A helical methionine, surrounded in the starting model by hydrophobic side chains of the binder, was the most distinctive residue of this site on the Nitrososphaera output domain-containing protein. The binder was a nanobody (VHH). All structures were predicted, and every binding outcome was computed from them rather than measured.

Target sequence: MFQTNISVLVDAMLQNVRATLGREAYDVVMSKIIGDYFGESMDIREAIMCRPELFETAFLELLGQMGIILLSKSLAETCPESIGMQYSKRGDFARYITALYST

Starting nanobody: QVQLQESGGGLVQPGGSLRLSCAASGSISSSDLVGWYRQAPGKQREPVAISFTGGATEYAEPVKGRFTISRDNAQNKVYLQMNSLKPEDTAVYYCWLFVVRTAENSWGQGTQVTVSS

Predicted complex (target, then binder):
Amino acid sequence: MFQTNISVLVDAMLQNVRATLGREAYDVVMSKIIGDYFGESMDIREAIMCRPELFETAFLELLGQMGIILLSKSLAETCPESIGMQYSKRGDFARYITALYST
Amino acid sequence: QVQLQESGGGLVQPGGSLRLSCAASGSISSSDLVGWYRQAPGKQREPVAISFTGGATEYAEPVKGRFTISRDNAQNKVYLQMNSLKPEDTAVYYCWLFVVRTAENSWGQGTQVTVSS
């Protein structure tokens, strides 16, 4: 059985998002999410792993529905298909992250 | 702050093409994100296309291969080329800009696209 470290998958997803957005846009977006929704000291990986629903909410409030396109692309390119998650609507990201804890 | 105005909508037959334009009142940086949303009658506004920093683009599944987003930063314009139009593409189309420097969204007023025989 593949032992999936959730932090490894989240890092891969974030690296994909950073490559897609570009460094400047990525830095601004993630800094804004942490500052506005989580607090200055929280790491973005921790935000996703501990509060995936809040991260998803913050991401979509900042980028709107274009955030769904971006998260869907990142999940499709980095996450195992064995989980079978289709990302098509708000809340699907949080469900996916939560499902990783259950496997 | 940045104001967006769409144009180029109209009535077109199935299989036809339209090119939407979006004029921005201020400069569009190459780092800014630009995109198009649409809202069909009785439905929520949904994303259609996005152009990222560095020129990468992504599209919603129903429009892949038929729609193309492009940008002309020198003229502060964003375009959506829509080919092989179908009745289900009927919607109000909105231009969207995310200004990276200020982390702010801007929306256009919308332009109607109607695909009907």
């Amino acid at each position: 059985m593949f032992q999936t470290n959730i932090s490894v998958l989240v890092d891969a997803m974030l690296q994909n998002v950073r490559a897609t957005l570009g460094r400047e846009a990525y830095d601004v977006v993630m800094s804004k999410i942490i500052g506005d929704y989580f607090g200055e000291s929280m790491d973005i990986r921790e935000a996703i792993m501990c509060r995936p629903e809040l991260f998803e909410t913050a991401f979509l409030e900042l980028l709107g529905q274009m955030g769904i396109i971006l998260l869907s692309k990142s999940l499709a390119e980095t996450c195992p298909e064995s989980i079978g998650m289709q990302y098509s609507k708000r809340g699907d990201f949080a469900r996916y992250i939560t499902a990783l804890y259950s496997t | 702050q940045v104001q967006l105005q769409e144009s180029g909508g109209g009535l077109v037959q199935p299989g036809g093409s339209l090119r939407l334009s979006c004029a921005a009142s201020g400069s569009i940086s190459s780092s800014d994100l630009v995109g198009w949303y649409r809202q069909a009658p009785g439905k929520q506004r949904e994303p259609v296309a996005i152009s990222f920093t560095g020129g990468a683009t992504e599209y919603a599944e129903p429009v892949k291969g038929r729609f193309t987003i492009s940008r002309d930063n020198a003229q502060n314009k964003v375009y959506l080329q829509m080919n092989s139009l179908k009745p289900e593409d009927t919607a109000v189309y909105y231009c969207w800009l995310f200004v990276v420097r200020t982390a702010e969204n801007s929306w256009g007023q919308g332009t109607q696209v109607t695909v009907s025989s």

Numbering ran sequentially along each chain, without an antibody scheme. Initially, binder Tyr37, Pro47, Ile50 and Trp96 gathered around target Met66. CDR1 met target Leu21 and Glu24, while CDR3 reached target residues from Glu24 to Lys32, as well as Leu62 and Leu63. Each variant carried one binder mutation and was compared with its parent, the best design at that point.

## Variant 1: L33Y

L33Y, in CDR1, was predicted to impair binding. Leu33 had rested against target Leu21, whereas the tyrosine variant could not be placed reliably. A large ring with a polar tip may have suited this nonpolar contact poorly, and leucine was retained.

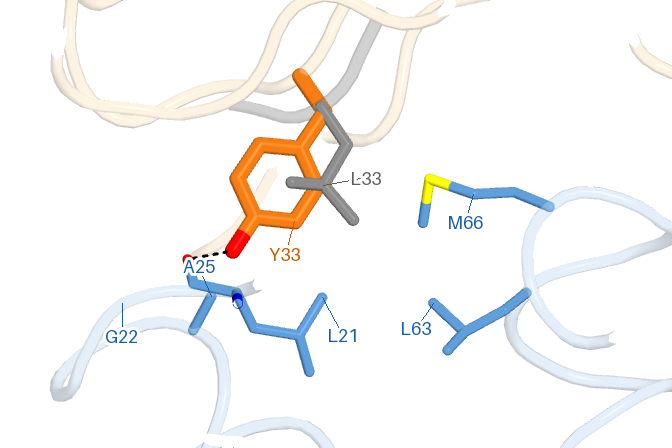
L33Y near target Leu21, Gly22, Ala25, Leu63 and Met66, with the old side chain gray, the new one orange and target residues blue. Dashes in these pictures mark polar contacts in a single prediction; only those that persist from model to model count as bonds in the text.

## Variant 2: L33F

L33F left predicted binding about the same, and the parent was kept. Phenylalanine preserved the hydrophobic character of the side chain facing target Leu21, which might explain the tolerance, but its pose was too uncertain to assign contacts.

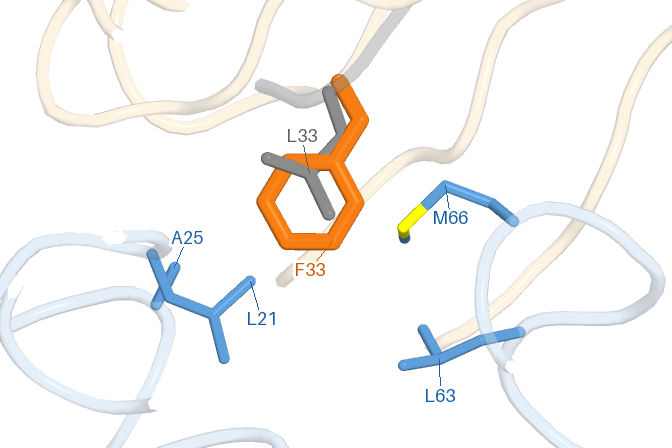
L33F with target Leu21, Ala25, Leu63 and Met66.

## Variant 3: F98G

In CDR3, F98G was predicted to impair binding and was dropped. Phe98 had lain against target Val29, Leu62 and Leu63. Glycine gave no dependable pose, and removing the ring probably left this hydrophobic patch uncovered.

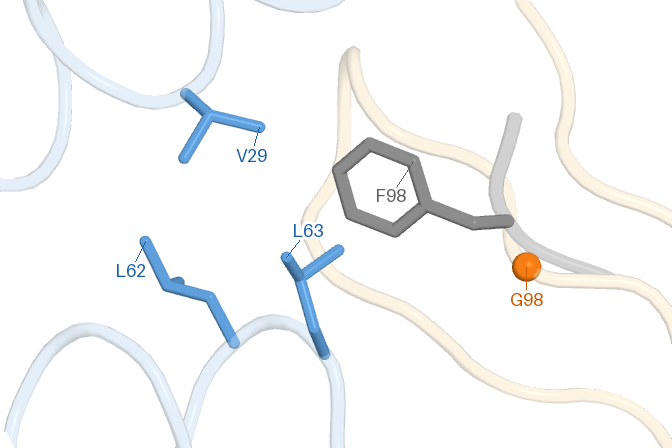
F98G with target Val29, Leu62 and Leu63.

## Variant 4: F98V

Impaired binding was also predicted for F98V, so Phe98 stayed. The variant's placement was unresolved. Although hydrophobic, valine was perhaps too short to span target Val29, Leu62 and Leu63.

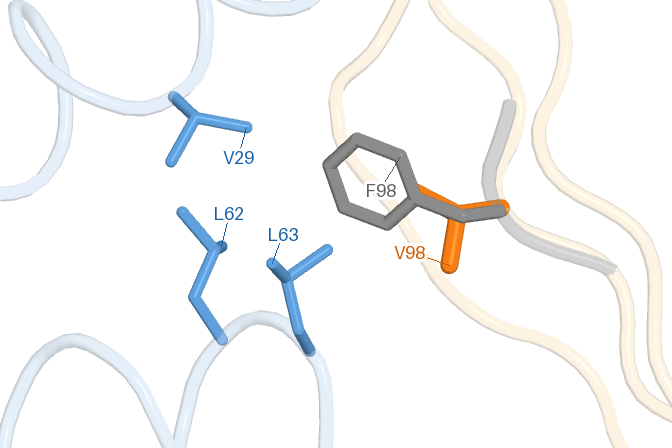
F98V overlaid on the parent's pose, beside target Val29, Leu62 and Leu63.

## Variant 5: F98E

F98E was predicted to impair binding and was set aside. No clear arrangement emerged, but a carboxylate replacing the ring would presumably have had to shed water against nonpolar target side chains, with little compensation.

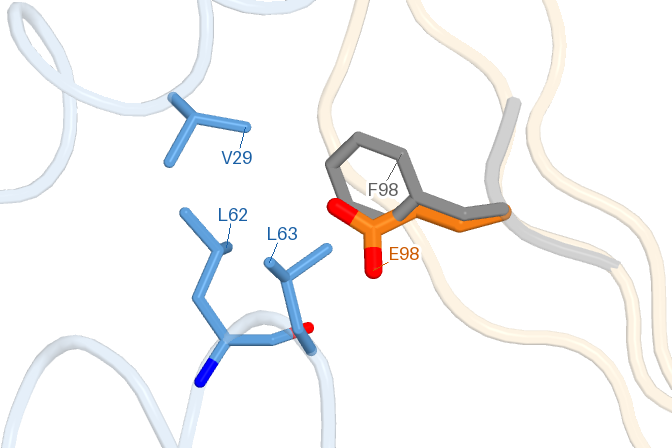
F98E superimposed on the parent's pose, with target Val29, Leu62 and Leu63.

## Variant 6: F98R

F98R likewise impaired predicted binding and was not kept. Its contacts could not be established. Despite its aliphatic stem, arginine ends in a charged group, a likely mismatch for the valine and leucines that Phe98 had covered.

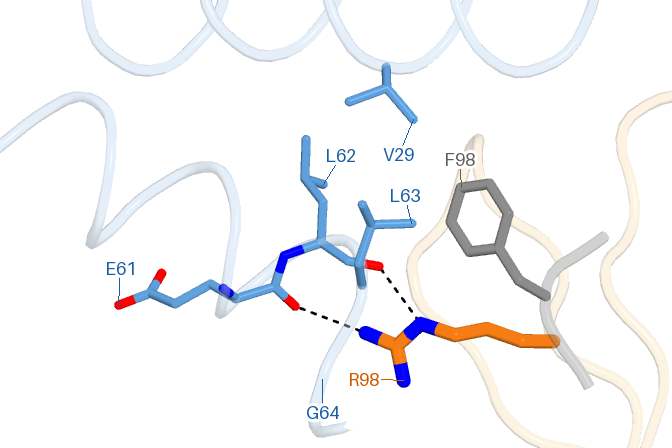
F98R with target Val29, Glu61, Leu62, Leu63 and Gly64.

## Variant 7: L33W

For L33W, the prediction was impaired binding, leaving the parent unchanged. The complex lacked a trustworthy pose. The indole may have been too bulky for the space that leucine occupied beside target Leu21.

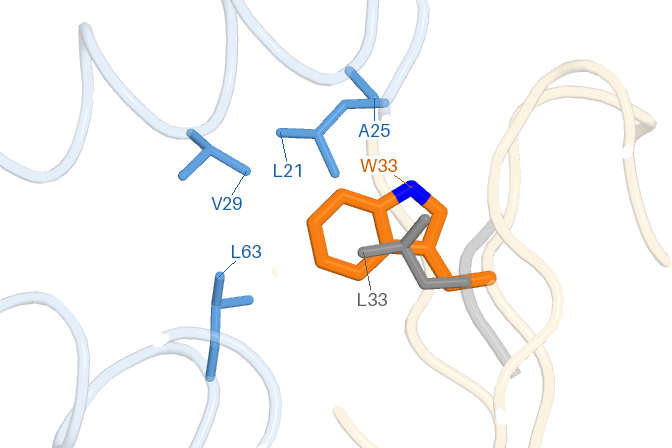
L33W with target Leu21, Ala25, Val29 and Leu63.

## Variant 8: L33R

L33R was predicted to impair binding and was discarded. It replaced the nonpolar partner of target Leu21 with a long, charged side chain. Burying that charge could have been costly, although the geometry remained uncertain.

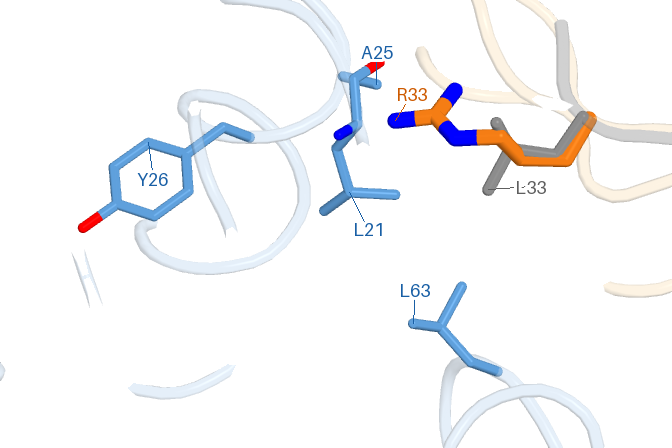
L33R overlaid on the parent's pose, with target Leu21, Ala25, Tyr26 and Leu63.

## Variant 9: S31D

The CDR1 mutation S31D impaired predicted binding, so serine remained. Ser31 had touched and hydrogen-bonded to target Glu24. Aspartate yielded no reliable model, but would be expected to remove a hydrogen-bond donor and bring like charges together.

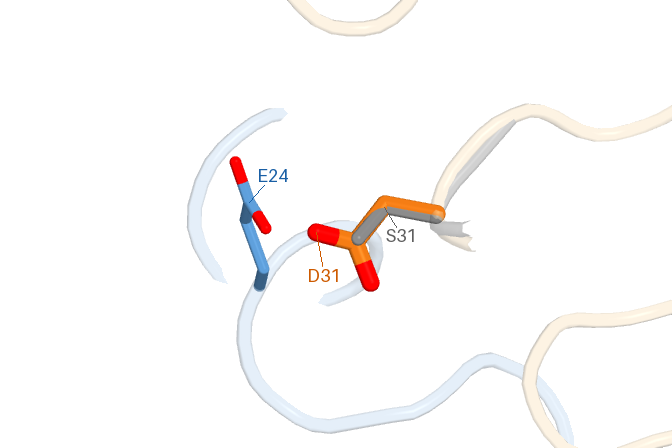
S31D superimposed on the parent's pose, next to target Glu24.

## Variant 10: T53D

T53D, in CDR2, was predicted to improve binding, and this variant became the parent. Thr53 had hydrogen-bonded to the backbone of target Leu21 and rested on Gly22, whereas Asp53 only grazed those residues. These diminished contacts did not explain the gain.

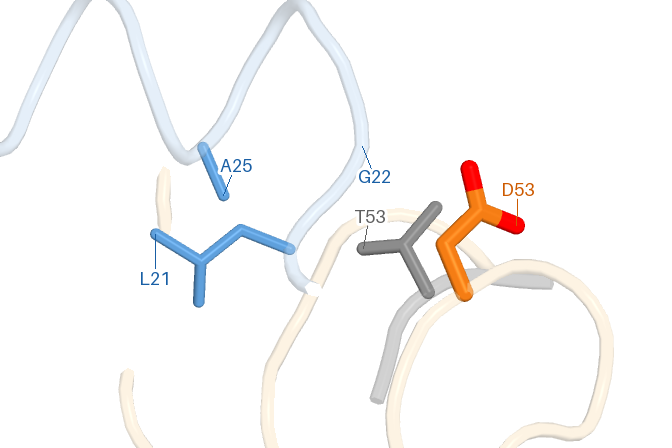
T53D with target Leu21, Gly22 and Ala25.

## Variant 11: V100I

On the T53D parent, the CDR3 mutation V100I was predicted to impair binding and was not retained. Val100 had contacted target Glu24, Ala25 and Val28. Isoleucine kept Ala25 and Val28 but lost Glu24, and binder Phe98 lost target Val29. The extra carbon may therefore have disturbed the seating of the loop.

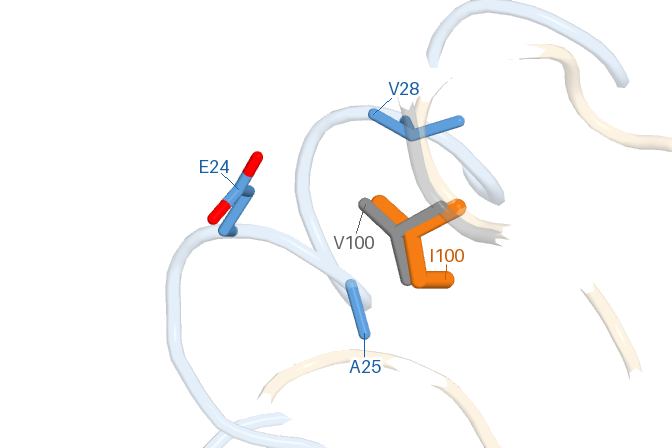
V100I with target Glu24, Ala25 and Val28.

## Variant 12: L33N

L33N was predicted to impair binding severely and was rejected. The variant had no well-defined pose. Asparagine is close to leucine in size, suggesting that the difficulty lay in presenting a polar amide to target Leu21.

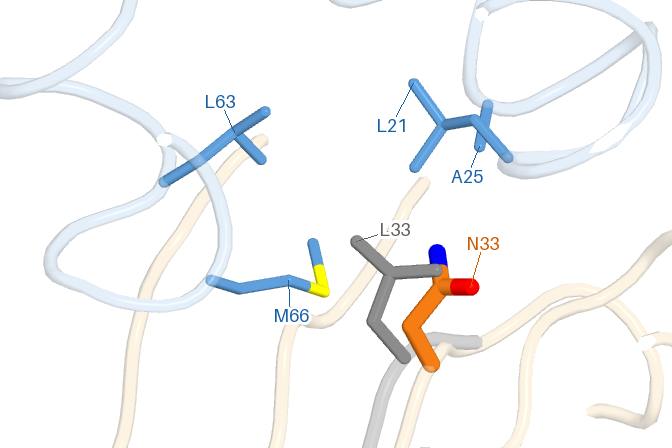
L33N with target Leu21, Ala25, Leu63 and Met66.

## Variant 13: F98M

F98M greatly impaired predicted binding, and the parent stood. The new side chain could not be located with certainty. Flexible methionine apparently could not replace a rigid, flat ring against target Val29, Leu62 and Leu63, despite being hydrophobic.

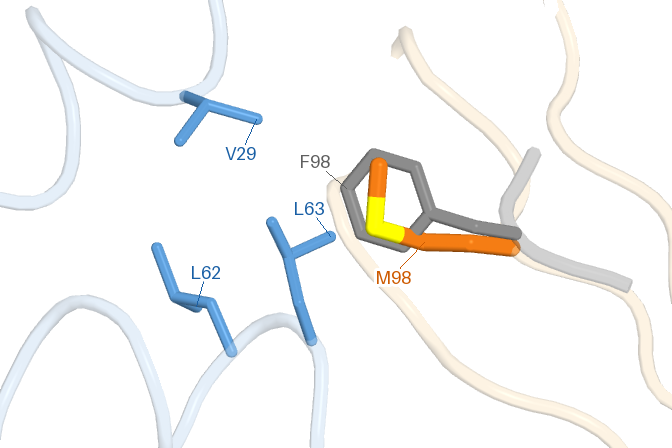
F98M with target Val29, Leu62 and Leu63.

## Variant 14: V100M

A large impairment of binding was predicted for V100M, which was dropped. Compact valine had fitted against target Glu24, Ala25 and Val28. Methionine gave no settled arrangement and was possibly too long to lie so near this helix.

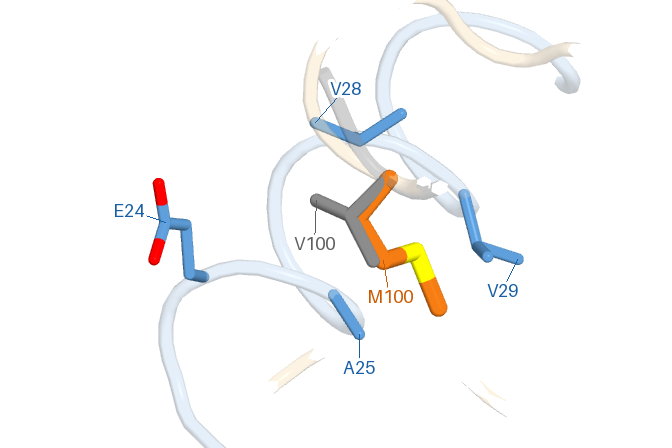
V100M overlaid on the parent's pose, with target Glu24, Ala25, Val28 and Val29.

## Variant 15: V100Y

V100Y, too, was predicted to impair binding strongly, so Val100 was kept. Its contacts were indeterminate. Together with isoleucine and methionine, tyrosine pointed to limited room beside target Ala25 and Val28.

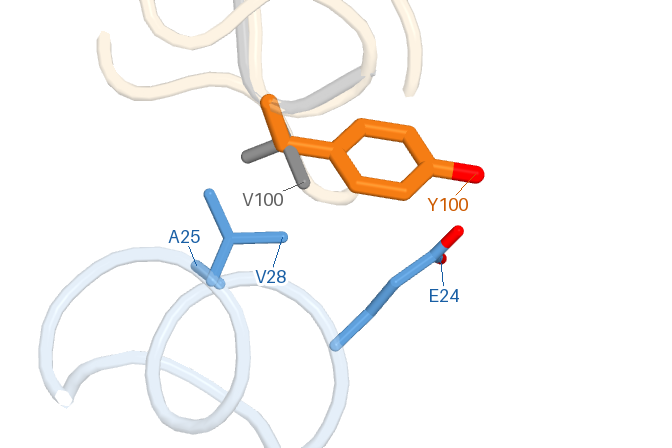
V100Y superimposed on the parent's pose, with target Glu24, Ala25 and Val28.

## Variant 16: F98Y

F98Y sharply impaired predicted binding and was not adopted. Adding only a hydroxyl left the complex without a dependable pose. Target Val29, Leu62 and Leu63 seemed to favor both the shape and the wholly nonpolar ring of phenylalanine, consistent with every replacement tried here.

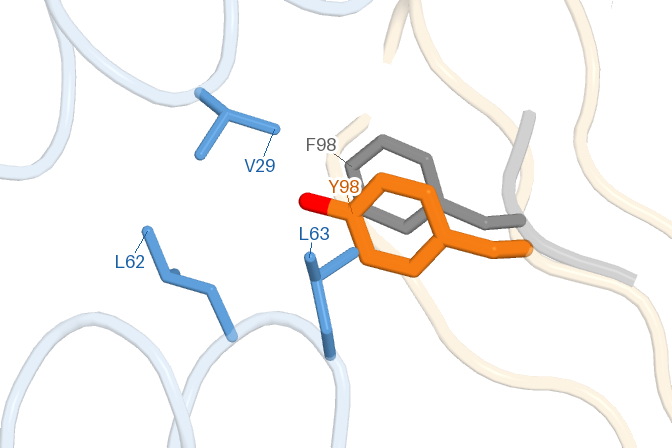
F98Y with target Val29, Leu62 and Leu63.

## Variant 17: I50F

I50F, in CDR2, was predicted to improve binding, making I50F+T53D the parent. Ile50 had contacted target Met66, and phenylalanine reached Ile69 as well.

Neighboring contacts also shifted. Binder Leu33 gained target Ala25, binder Phe52 gained target Met66, and binder Tyr37 formed a hydrogen bond to the backbone of target Leu63. Conversely, binder Tyr37 and Pro47 lost their packing against Met66, and binder Phe98 lost Leu63. The benefit plausibly came from broader hydrophobic coverage by the ring together with this rearrangement.

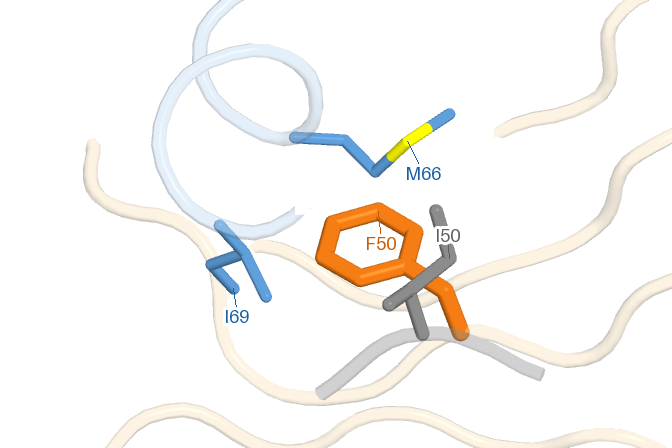
I50F with target Met66 and Ile69.

## Variant 18: L33I

Improved binding was predicted for L33I, which was carried forward. Leu33 had touched target Leu21 and Ala25, whereas Ile33 touched Ala25 and Met66. Binder Pro47 also regained Met66. Branching closer to the backbone may have redirected the same nonpolar volume toward the methionine.

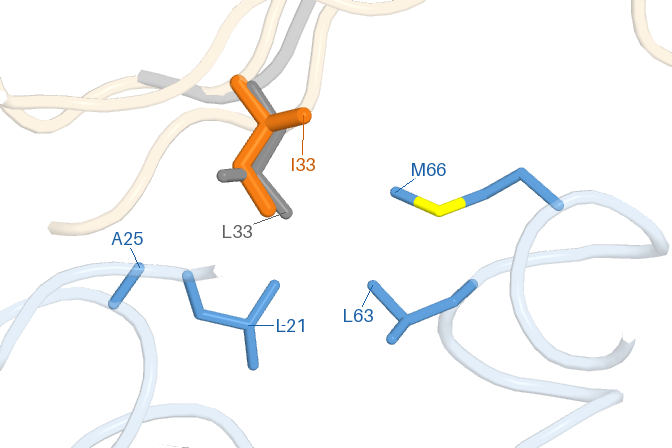
L33I with target Leu21, Ala25, Leu63 and Met66.

## Variant 19: N105S

The CDR3 mutation N105S was predicted to improve binding and was retained. Asn105 had hydrogen-bonded to the backbone of target Leu62. Serine made no persistent target contact, but binder Phe98 recovered target Leu63. The smaller residue may have let the ring settle, outweighing the lost hydrogen bond.

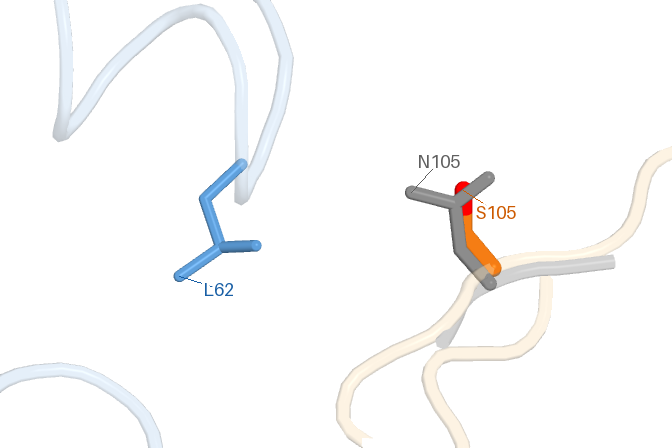
N105S with target Leu62.

## Final design

The best design, L33I+I50F+T53D+N105S, was predicted to bind far better than the starting nanobody, and its interface was modelled with confidence.

Final sequence: QVQLQESGGGLVQPGGSLRLSCAASGSISSSDIVGWYRQAPGKQREPVAFSFDGGATEYAEPVKGRFTISRDNAQNKVYLQMNSLKPEDTAVYYCWLFVVRTAESSWGQGTQVTVSS

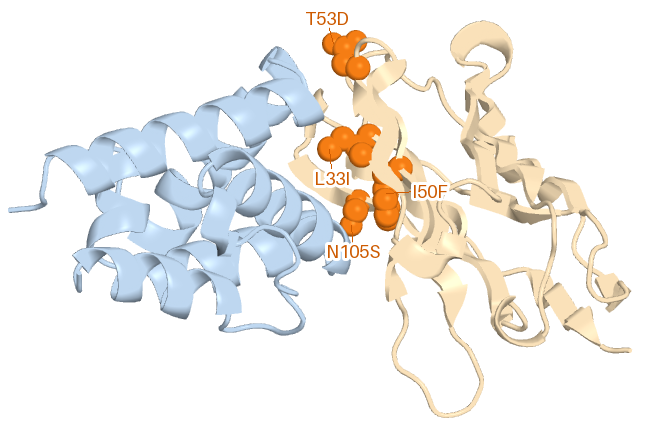
The whole final complex, with the target pale blue, the binder pale orange and side chains differing from the start as orange spheres.

In the final model, binder Glu58 formed a salt bridge with target Lys73. Binder Ile33 retained target Ala25 but not Met66, and binder Phe50 retained target Met66 but not Ile69, so explanations resting on those earlier contacts remained tentative.

## What the predictions favored

The predictions favored an aromatic enclosure for target Met66, built from binder Tyr37, Phe50, Phe52 and Trp96 and completed by Pro47. Tyr37 also hydrogen-bonded to the target backbone at Leu63, Gln65 and Met66. Of these binder positions, only 50 was varied, and phenylalanine was preferred to isoleucine.

Elsewhere on the binder, the models favored phenylalanine at 98 against target Val29 and Leu63, compact valine at 100 against the neighboring helical surface, and hydrogen-bonding serine at 31 beside target Glu24. Position 33 suited a nonpolar residue of moderate size, with isoleucine faring best. Aspartate at 53 and serine at 105 were preferred despite making little or no contact, so not every hydrogen bond appeared worth preserving.

The predictions argued against polar, charged or very bulky residues at 33, a negative charge at 31, enlargement at 100, and every tested replacement of Phe98.